Side-chain preferences of a nanobody designed against AF_1994

The target is the uncharacterized protein AF_1994 from Archaeoglobus fulgidus.

Target sequence: SVTVGHTTVYYTNVPDAKAEVLAGYLQEEFGFTSDTDILLSMSGNEYEVRIPSSYSSPSEVEESFKVYFALLASRVSEEVFFGSPVKLVLVTHQNDELFAVKNQYSFEKAGRVFVYFKGVDREQAFNLANYLESLVGENYDWDVIFEQSEGVYHVVPFVGINDASELTPEMENSYQSMATELEDVLGGDVVVHLVNFEGYEVAAFEG

Starting nanobody, numbered sequentially rather than by an antibody scheme: QGQLVESGGGLVQPGGSLRLSCADAGSTFSNYYMAWYRQAPGKERELVARITSGDSTNYADFVKGRFTISRDNAKSTLYLQMNSLKPEDTAMYYCARVRYSGSRFGTDYWGQGTRVTVSA

In silico complex, binder last:
């Protein structure tokens, strides 16, 4: 095993250095203050990371946490395992499975703007991250999904409103301007889709 | 990551009022849904109230109009005005960033809590 702070990783078929990077990453991500035992294994070409929690049943796990956990799988894949397939498993203290996700995206960042991308070039994801960070600054937490479909770039920022009724004219103008500017930044047609933290779309803006 | 700091708890008689505050140091407060949770001894942590960055609010059924959540984005501060307090409201009260609304997980996104005790 290997320990960083309160995070101990028990591992099989994984190099010591990778287990240590994982321990440090999860300690920083979750800030565990009680001793926490993480199980790490590799089967085939997929890493499995089992993360304990105080949840006692699947129904207790909030939808916004499931969205977060799914994005975290992509960050762990890129930041710890160099893009290798990762399965994150949320478990009880008795190691009973509550919820599992696999990484679905590659990952880029600028400051604290996190871009999760699929079907686009890493350079474009980096350009998007830098553009957004230039608007909001280096300390703004922002998760953004970035995909391309049928020649259109889809930019999907997570936003702190529940539905369209909370959308102000100022927000509409700002995101419409963003959609238009992003066509120059990305070099093609853009749609900006605002999603709430449960993953439901609340508005869309065509560039 | 920023740290949430709750204050304003204390001992109060039934029917009394308290105002809880939560300061969100070192974070972009306006980017989050914010929430108050509470945990009584021997019970699970439960949602009390949630507020979006656009000031849309949601309350647990047990609140029944007695509590009001609000936020001041300029001061990066979340509030909970608690009126008509009952002994059942006795608990530790926590503010949280809703993005990680998992009440049972390690928490850069939770505060330390402030205790509210309602007794005669």
């Amino acid at each position: 095993s290997v320990t960083v702070g309160h995070t101990t990783v028990y591992y099989t078929n994984v190099p010591d250095a990778k287990a240590e990077v994982l321990a440090g990453y999860l300690q920083e991500e979750f800030g565990f203050t009680s001793d926490t035992d993480i199980l790490l294994s590799m089967s085939g070409n997929e890493y499995e990371v089992r993360i304990p929690s105080s949840y006692s049943s699947p129904s207790e796990v909030e939808e916004s946490f499931k969205v977060y956990f799914a994005l975290l799988a992509s960050r762990v894949s890129e930041e710890v395992f160099f893009g290798s397939p990762v399965k994150l498993v949320l478990v009880t203290h008795q190691n009973d499975e509550l919820f599992a996700v696999k990484n679905q995206y590659s990952f880029e960042k600028a400051g604290r703007v996190f871009v999760y991308f699929k079907g686009v070039d890493r350079e474009q994801a980096f350009n998007l991250a830098n553009y957004l960070e230039s608007l909001v600054g280096e300390n703004y937490d922002w998760d953004v999904i970035f995909e391309q479909s049928e020649g259109v770039y889809h930019v999907v920022p997570f936003v702190g409103i529940n539905d369209a009724s909370e959308l102000t004219p100022e927000m509409e103008n700002s995101y419409q301007s963003m959609a238009t500017e992003l066509e120059d930044v990305l070099g093609g047609d853009v749609v900006v889709h605002l999603v709430n933290f449960e993953g439901y779309e609340v508005a869309a803006f065509e560039g | 990551q920023g740290q949430l700091v709750e204050s304003g708890g204390g001992l109060v008689q039934p029917g009394g009022s308290l105002r809880l505050s939560c300061a969100d140091a070192g974070s972009t407060f306006s980017n989050y849904y914010m929430a108050w949770y509470r945990q009584a001894p021997g019970k699970e942590r439960e949602l009390v109230a949630r507020i979006t960055s656009g000031d849309s609010t949601n309350y647990a059924d047990f609140v029944k109009g007695r509590f009001t959540i609000s936020r001041d984005n300029a001061k990066s501060t979340l509030y909970l005005q608690m009126n008509s307090l009952k002994p059942e409201d006795t608990a530790m009260y926590y503010c949280a960033r809703v993005r990680y609304s998992g009440s049972r997980f390690g928490t850069d996104y939770w505060g330390q809590g402030t205790r509210v005790t309602v007794s005669a």

All structures and binding outcomes described here are computed predictions, not measurements.

The first mutant combines N31S in the nanobody's CDR1 loop with S103L in CDR3, and it fares as poorly in silico as the starting design. One mutation shortens a polar side chain and the other replaces a hydroxyl with a branched hydrocarbon. Neither design can be placed reliably on the target, so there are no contacts to compare, and the starting design remains the running best.

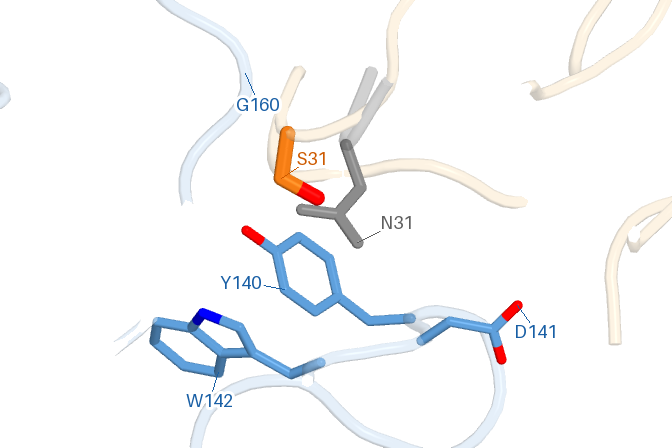
Close-up of N31S, with the old side chain in gray, the new one in orange and target residues Tyr140, Asp141, Trp142 and Gly160 in blue. Here and below, any dashes link polar atoms that lie close in one sampled model; the discussion ignores those that don't recur across predictions.

Pairing Y33L in CDR1 with Y100M in CDR3 is predicted to make little difference. Both mutations exchange an aromatic ring and its hydroxyl for a more flexible hydrophobic side chain. The nanobody's position is uncertain before and after, so the result says little about the value of either tyrosine. Both tyrosines are retained.

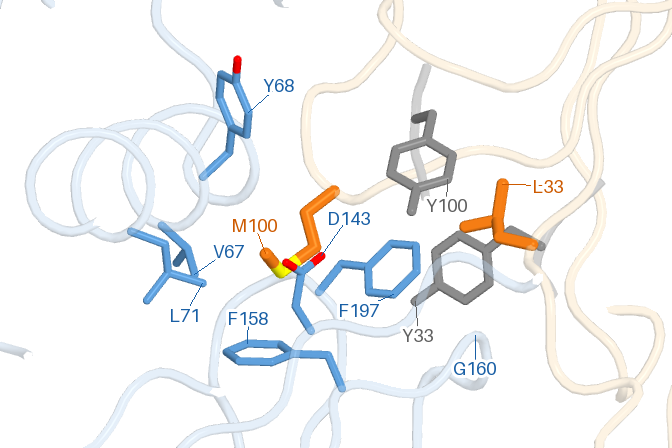
Y100M and Y33L near target residues including Tyr68, Asp143, Gly160 and Phe197, with the earlier binder superposed on the new pose.

The single mutation N31D leaves the prediction as poor as before. Aspartate roughly preserves the shape of asparagine while adding a negative charge to CDR1, but no dependable binding mode emerges, and the mutation is dropped.

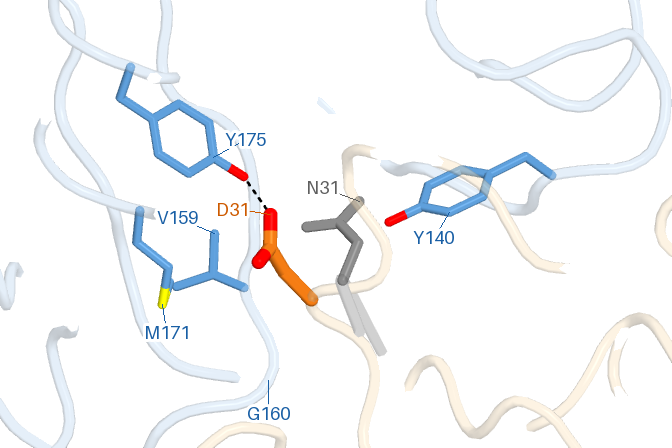
N31D with target residues Tyr140, Val159, Gly160, Met171 and Tyr175, the earlier binder overlaid on the new pose.

Tested alone, Y100M neither outperforms nor underperforms the starting design in silico. With or without the accompanying leucine at position 33, methionine in this part of CDR3 fails to define an interface. The running best is unchanged.

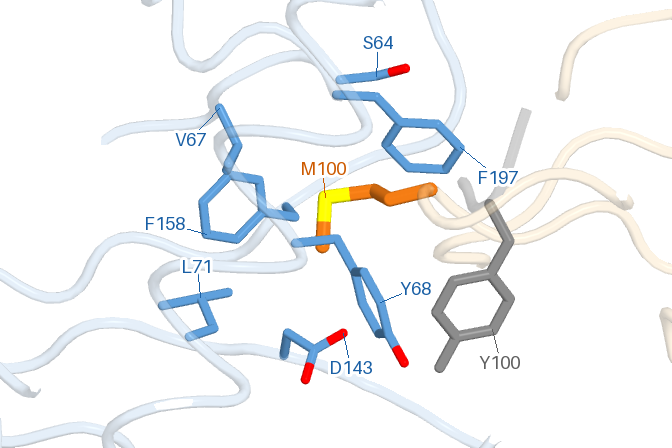
Y100M among target residues Ser64, Val67, Tyr68, Leu71, Asp143, Phe158 and Phe197.

The next mutant carries S27D and N31S, both in CDR1, and it outperforms the starting design in silico by a wide margin. The nanobody now adopts a well-defined position. Its Asp27 lies against target Tyr140 and hydrogen bonds to it. Its Ser31 bonds to the same tyrosine through both backbone and side chain, rests against target Tyr140 and Trp142, and forms a hydrogen bond to the backbone of target Asp141. A small hydroxyl-bearing residue plausibly suits this site because it can approach the aromatic rings closely while satisfying nearby polar groups. However, N31S brings no benefit alongside S103L, and S27D is not tested alone, so the credit belongs to the pair. Both are carried forward.

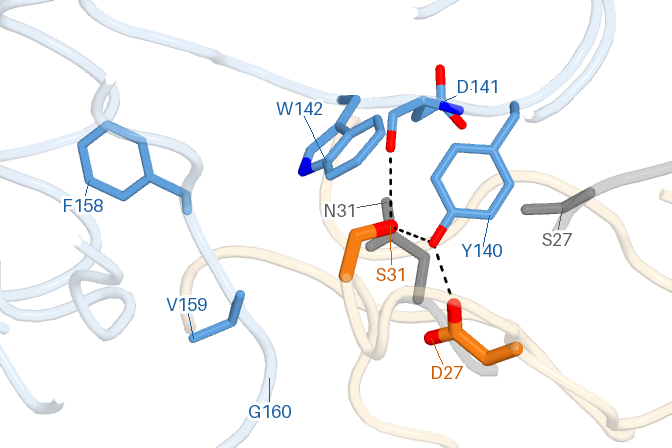
N31S and S27D with target residues Tyr140, Asp141, Trp142, Phe158, Val159 and Gly160.

With T28P in CDR1 and V98I, S101P and R104S in CDR3, the modelled interface improves. Binder Thr28 only grazes target Ser174, whereas Pro28 sits against target Tyr140. Binder Pro101 keeps the backbone hydrogen bond to target Ser64 and adds packing against target Phe197. At position 104, serine meets target Tyr55 where arginine has no consistent partner, while Ile98, like the valine it replaces, scarcely reaches target Phe197. Elsewhere, the backbone of binder Ser30 gains a hydrogen bond to target Tyr140 and binder Tyr100 meets target Val67, although binder Phe29 loses contact with target Met178. The prolines may stiffen their loops while offering nonpolar surfaces to aromatic rings, but their contributions cannot be separated from the rest. All four mutations enter the running best.

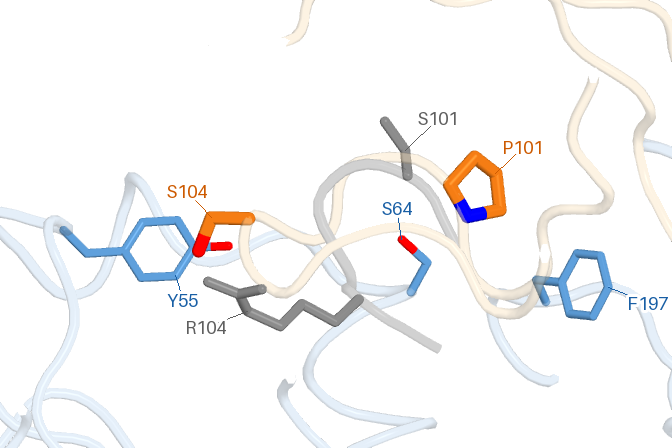
R104S and S101P beside target Tyr55, Ser64 and Phe197, with the earlier binder superposed on the new pose.

The combination of D27M and Y32R in CDR1, S56H in CDR2 and G102K in CDR3 is predicted to be severely harmful. The mutant no longer has a credible placement on the target. In the running best, binder Asp27 hydrogen bonds to target Tyr140, binder Tyr32 lies against target Tyr140 and Asp141 and bonds to the latter's backbone and side chain, and binder Ser56 bonds to target Glu166. Binder Gly102 lightly contacts target Tyr55, Glu62 and Ser64. New positive charges might seem suited to these acidic neighbours, but the long side chains may not fit, and several hydrogen bonds are put at risk together. No single mutation can be blamed, and none is kept.

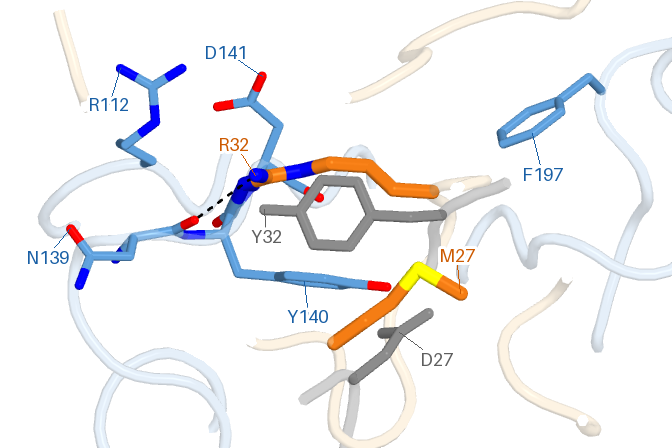
Y32R and D27M with target residues Arg112, Asn139, Tyr140, Asp141 and Phe197.

A mutant bearing F29I and S31L in CDR1 with R99Y and P101N in CDR3 greatly underperforms the running best in silico. Its binding mode is also unresolved, so only the old contacts offer an explanation. Binder Phe29 nestles among target Leu135, Val136, Trp142, Ser174 and Tyr175, a largely hydrophobic site that isoleucine may fill less well. Leucine cannot reproduce the side-chain hydrogen bonding of binder Ser31, and tyrosine cannot replace the salt bridge from binder Arg99 to target Asp143. Asparagine also removes the proline ring that meets target Phe197. Any of these losses could contribute, and the set is discarded.

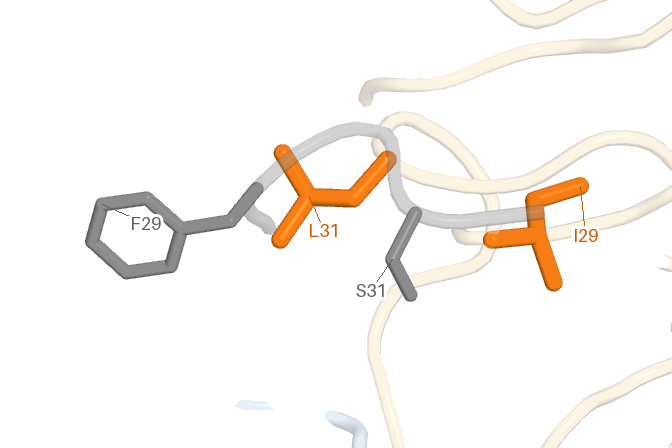
F29I and S31L, with the earlier binder overlaid on the new pose and no target residues drawn.

When D27S, I98V and P101A are introduced together, the modelled interface deteriorates. Binder Ser27 still hydrogen bonds to target Tyr140 and also packs against it, and position 98 remains marginal. Binder Ala101 preserves the backbone bond to target Ser64 but gives up the packing against target Phe197. CDR1 also shifts: its Pro28 leaves target Tyr140 for Glu170 and Ser174, its Phe29 regains target Met178 but loses a backbone bond to Tyr140, and its Tyr32 loses the bond to the backbone of target Asp141. The lost proline contact and the rearranged CDR1 are both plausible causes. The running best stays as it is.

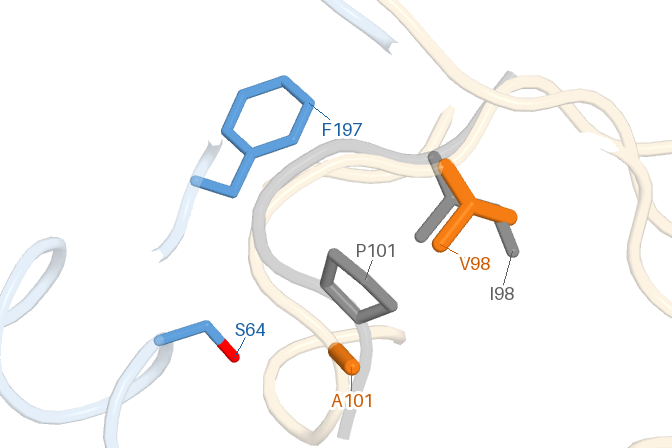
P101A and I98V with target Ser64 and Phe197.

Five CDR3 mutations, I98V, G102S, S103N, S104R and G106T, are together predicted to be helpful. Glancing contacts at positions 102 and 103 give way to specific ones: binder Ser102 hydrogen bonds to target Tyr55 and Glu62 and rests against Phe65, while binder Asn103 bonds to target Glu62 through backbone and side chain. The restored Arg104 keeps the contact with target Tyr55, bonds to the backbone and side chain of target Ser54, and forms a salt bridge with target Glu60. Since arginine here lacks a stable partner in the earlier loop, its usefulness probably depends on its neighbours. Binder Val98 remains peripheral and Thr106 makes no lasting contact, while binder Tyr100, Pro101 and Phe105 gain packing against target Asp143, Ser64 and Tyr55, respectively. The new polar network is a likely source of the gain, though no mutation is isolated. This mutant becomes the running best.

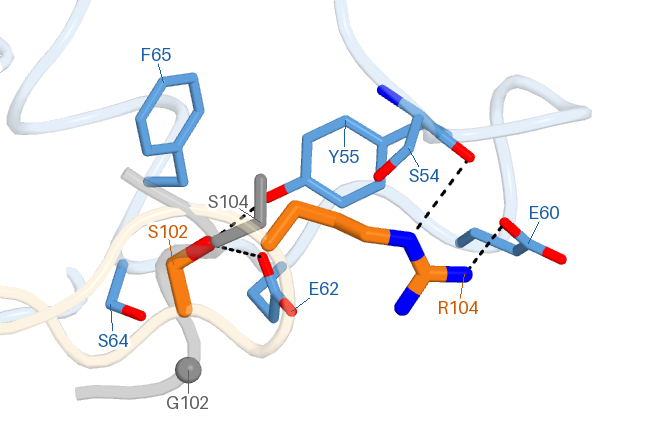
S104R and G102S with target residues Ser54, Tyr55, Glu60, Glu62, Ser64 and Phe65.

The CDR3 double mutant carrying S102T and N103G underperforms in silico. Binder Thr102 lies against target Glu62 and Phe65 but lacks serine's hydrogen bonds, perhaps because the extra methyl group turns the hydroxyl away. Binder Gly103 retains only the backbone bond to target Glu62. Among other losses, binder Arg104 no longer bonds to the backbone of target Ser54. New contacts elsewhere, including a salt bridge from binder Arg99 to target Asp141, apparently do not compensate, and neither mutation is kept.

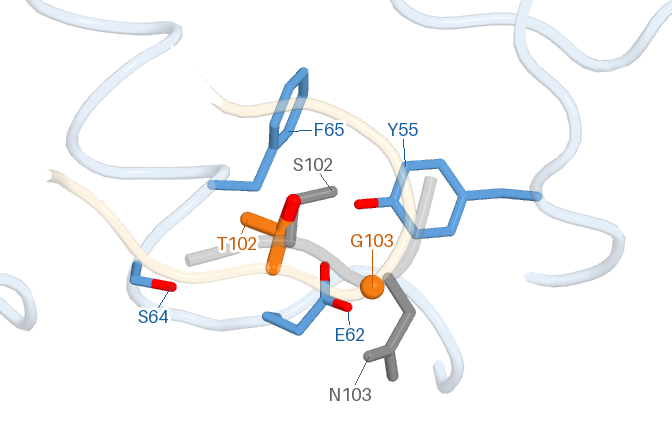
S102T and N103G beside target Tyr55, Glu62, Ser64 and Phe65.

With S53Y in CDR2 and Y100N in CDR3, the modelled interface deteriorates sharply. Binder Tyr53 preserves the main-chain hydrogen bond with target Gly160 and adds packing against target Thr168 and Met171. At position 100, however, the original tyrosine contacts target Ser64, Val67, Tyr68, Leu71, Asp143, Phe158 and Phe197 and hydrogen bonds to Asp143, whereas asparagine reaches only target Phe65 and Tyr68. CDR1 is disturbed too, as its Asp27 and Pro28 lose their interactions with target Tyr140 and its Ser31 gains contacts around target Gly160. Removing a large ring from a mostly hydrophobic pocket is the likelier cause, although an effect of S53Y cannot be excluded. Both mutations are rejected.

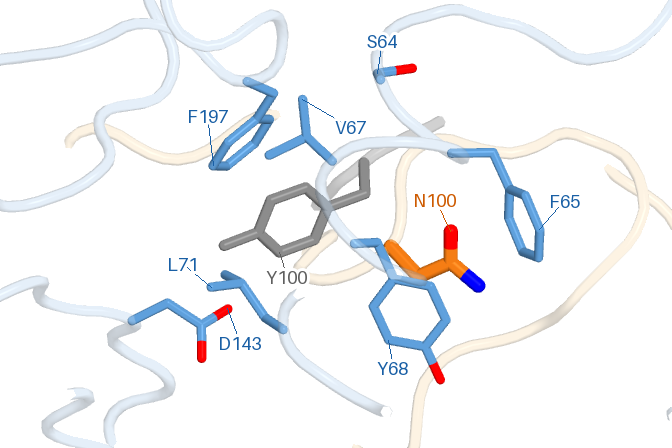
Y100N with target residues Ser64, Phe65, Val67, Tyr68, Leu71, Asp143 and Phe197.

On its own, N103D is predicted to be essentially harmless, though it offers no gain. The backbone hydrogen bond to target Glu62 survives, but the side-chain bond is lost and two negative charges now lie close together. This tolerance suggests that the backbone interaction matters more here than the amide. The cost of S102T with N103G may therefore arise from threonine or from glycine's flexibility. Asn103 stays in the running best.

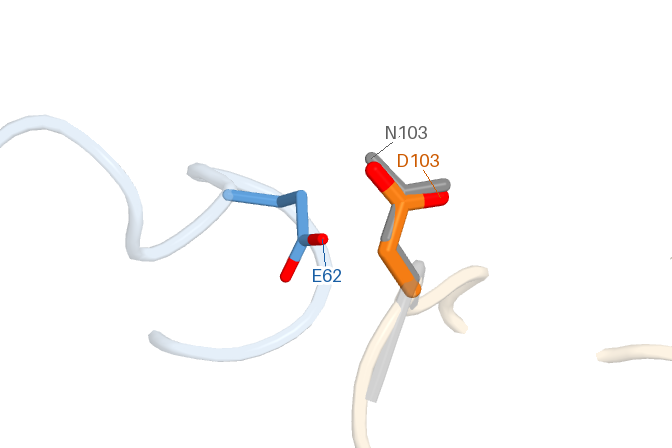
N103D next to target Glu62.

The single CDR1 mutation D27M is predicted to be harmful. Aspartate hydrogen bonds to target Tyr140, whereas methionine finds no persistent partner. The backbones of binder Phe29 and Ser30 also lose their bonds to that tyrosine, and binder Tyr32 loses its bond to the backbone of target Asp141. Binder Gln1 and Gly54 gain hydrogen bonds, seemingly without making up the difference. A short polar residue at position 27 thus appears to help hold CDR1 against the target, and aspartate is retained.

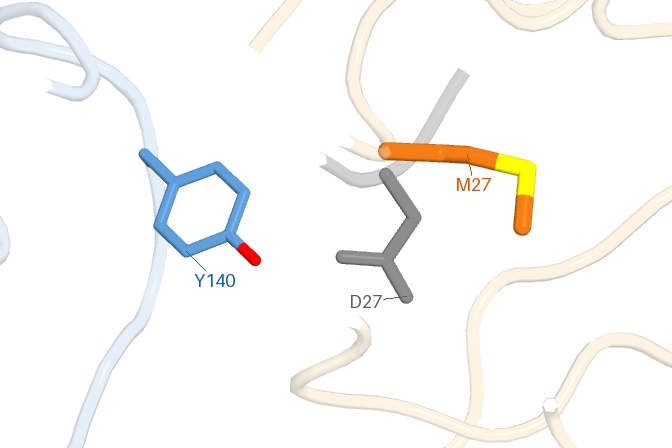
D27M next to target Tyr140.

The best design overall is the one produced by the five simultaneous CDR3 mutations. It far outperforms the starting nanobody in silico and has a confidently predicted interface. It carries S27D, T28P, N31S, S101P, G102S, S103N and G106T, with Val98 and Arg104 returned to their original identities.

Final sequence: QGQLVESGGGLVQPGGSLRLSCADAGDPFSSYYMAWYRQAPGKERELVARITSGDSTNYADFVKGRFTISRDNAKSTLYLQMNSLKPEDTAMYYCARVRYPSNRFTTDYWGQGTRVTVSA

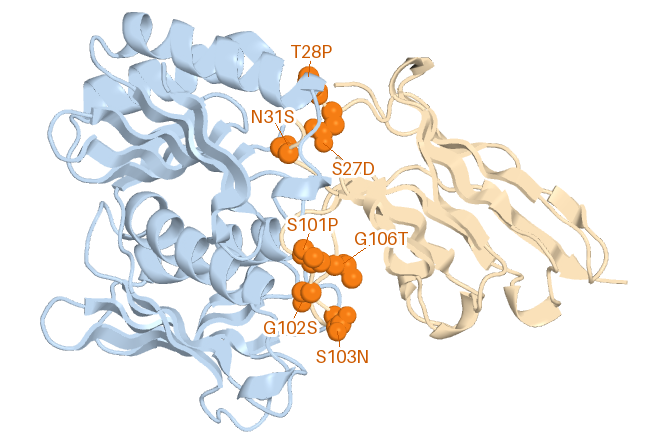
The whole final complex, with the target in pale blue, the binder in pale orange and the side chains that differ from the start as orange spheres.

The predictions favor a binder that supplies aromatic side chains to three largely hydrophobic sites. Binder Phe29 sits by target Leu135, Trp142 and Tyr175, binder Tyr100 by target Tyr68, Leu71 and Phe158, and binder Phe105, which is never varied, by target Phe30, Phe32 and Leu90. Around target Tyr140 and Asp141, the preferred CDR1 has a short hydrogen-bonding residue at 27, proline at 28, serine at 31 and tyrosine at 32, while small hydroxyl-bearing residues in CDR2 meet target Glu166. In CDR3, the models favor arginines at 99 and 104 opposite target Asp143 and Glu60, proline at 101 against target Phe197, and serine at 102 bonding to target Tyr55 and Glu62. Position 103 accepts asparagine or aspartate, and positions 98 and 106 contribute little direct contact.

The predictions disfavor methionine at position 27. Less certainly, because these mutations come in groups, they also argue against removing the rings at 29, 32, 100 or 101, giving up the charge at 99, or placing bulkier residues at 31 and 102.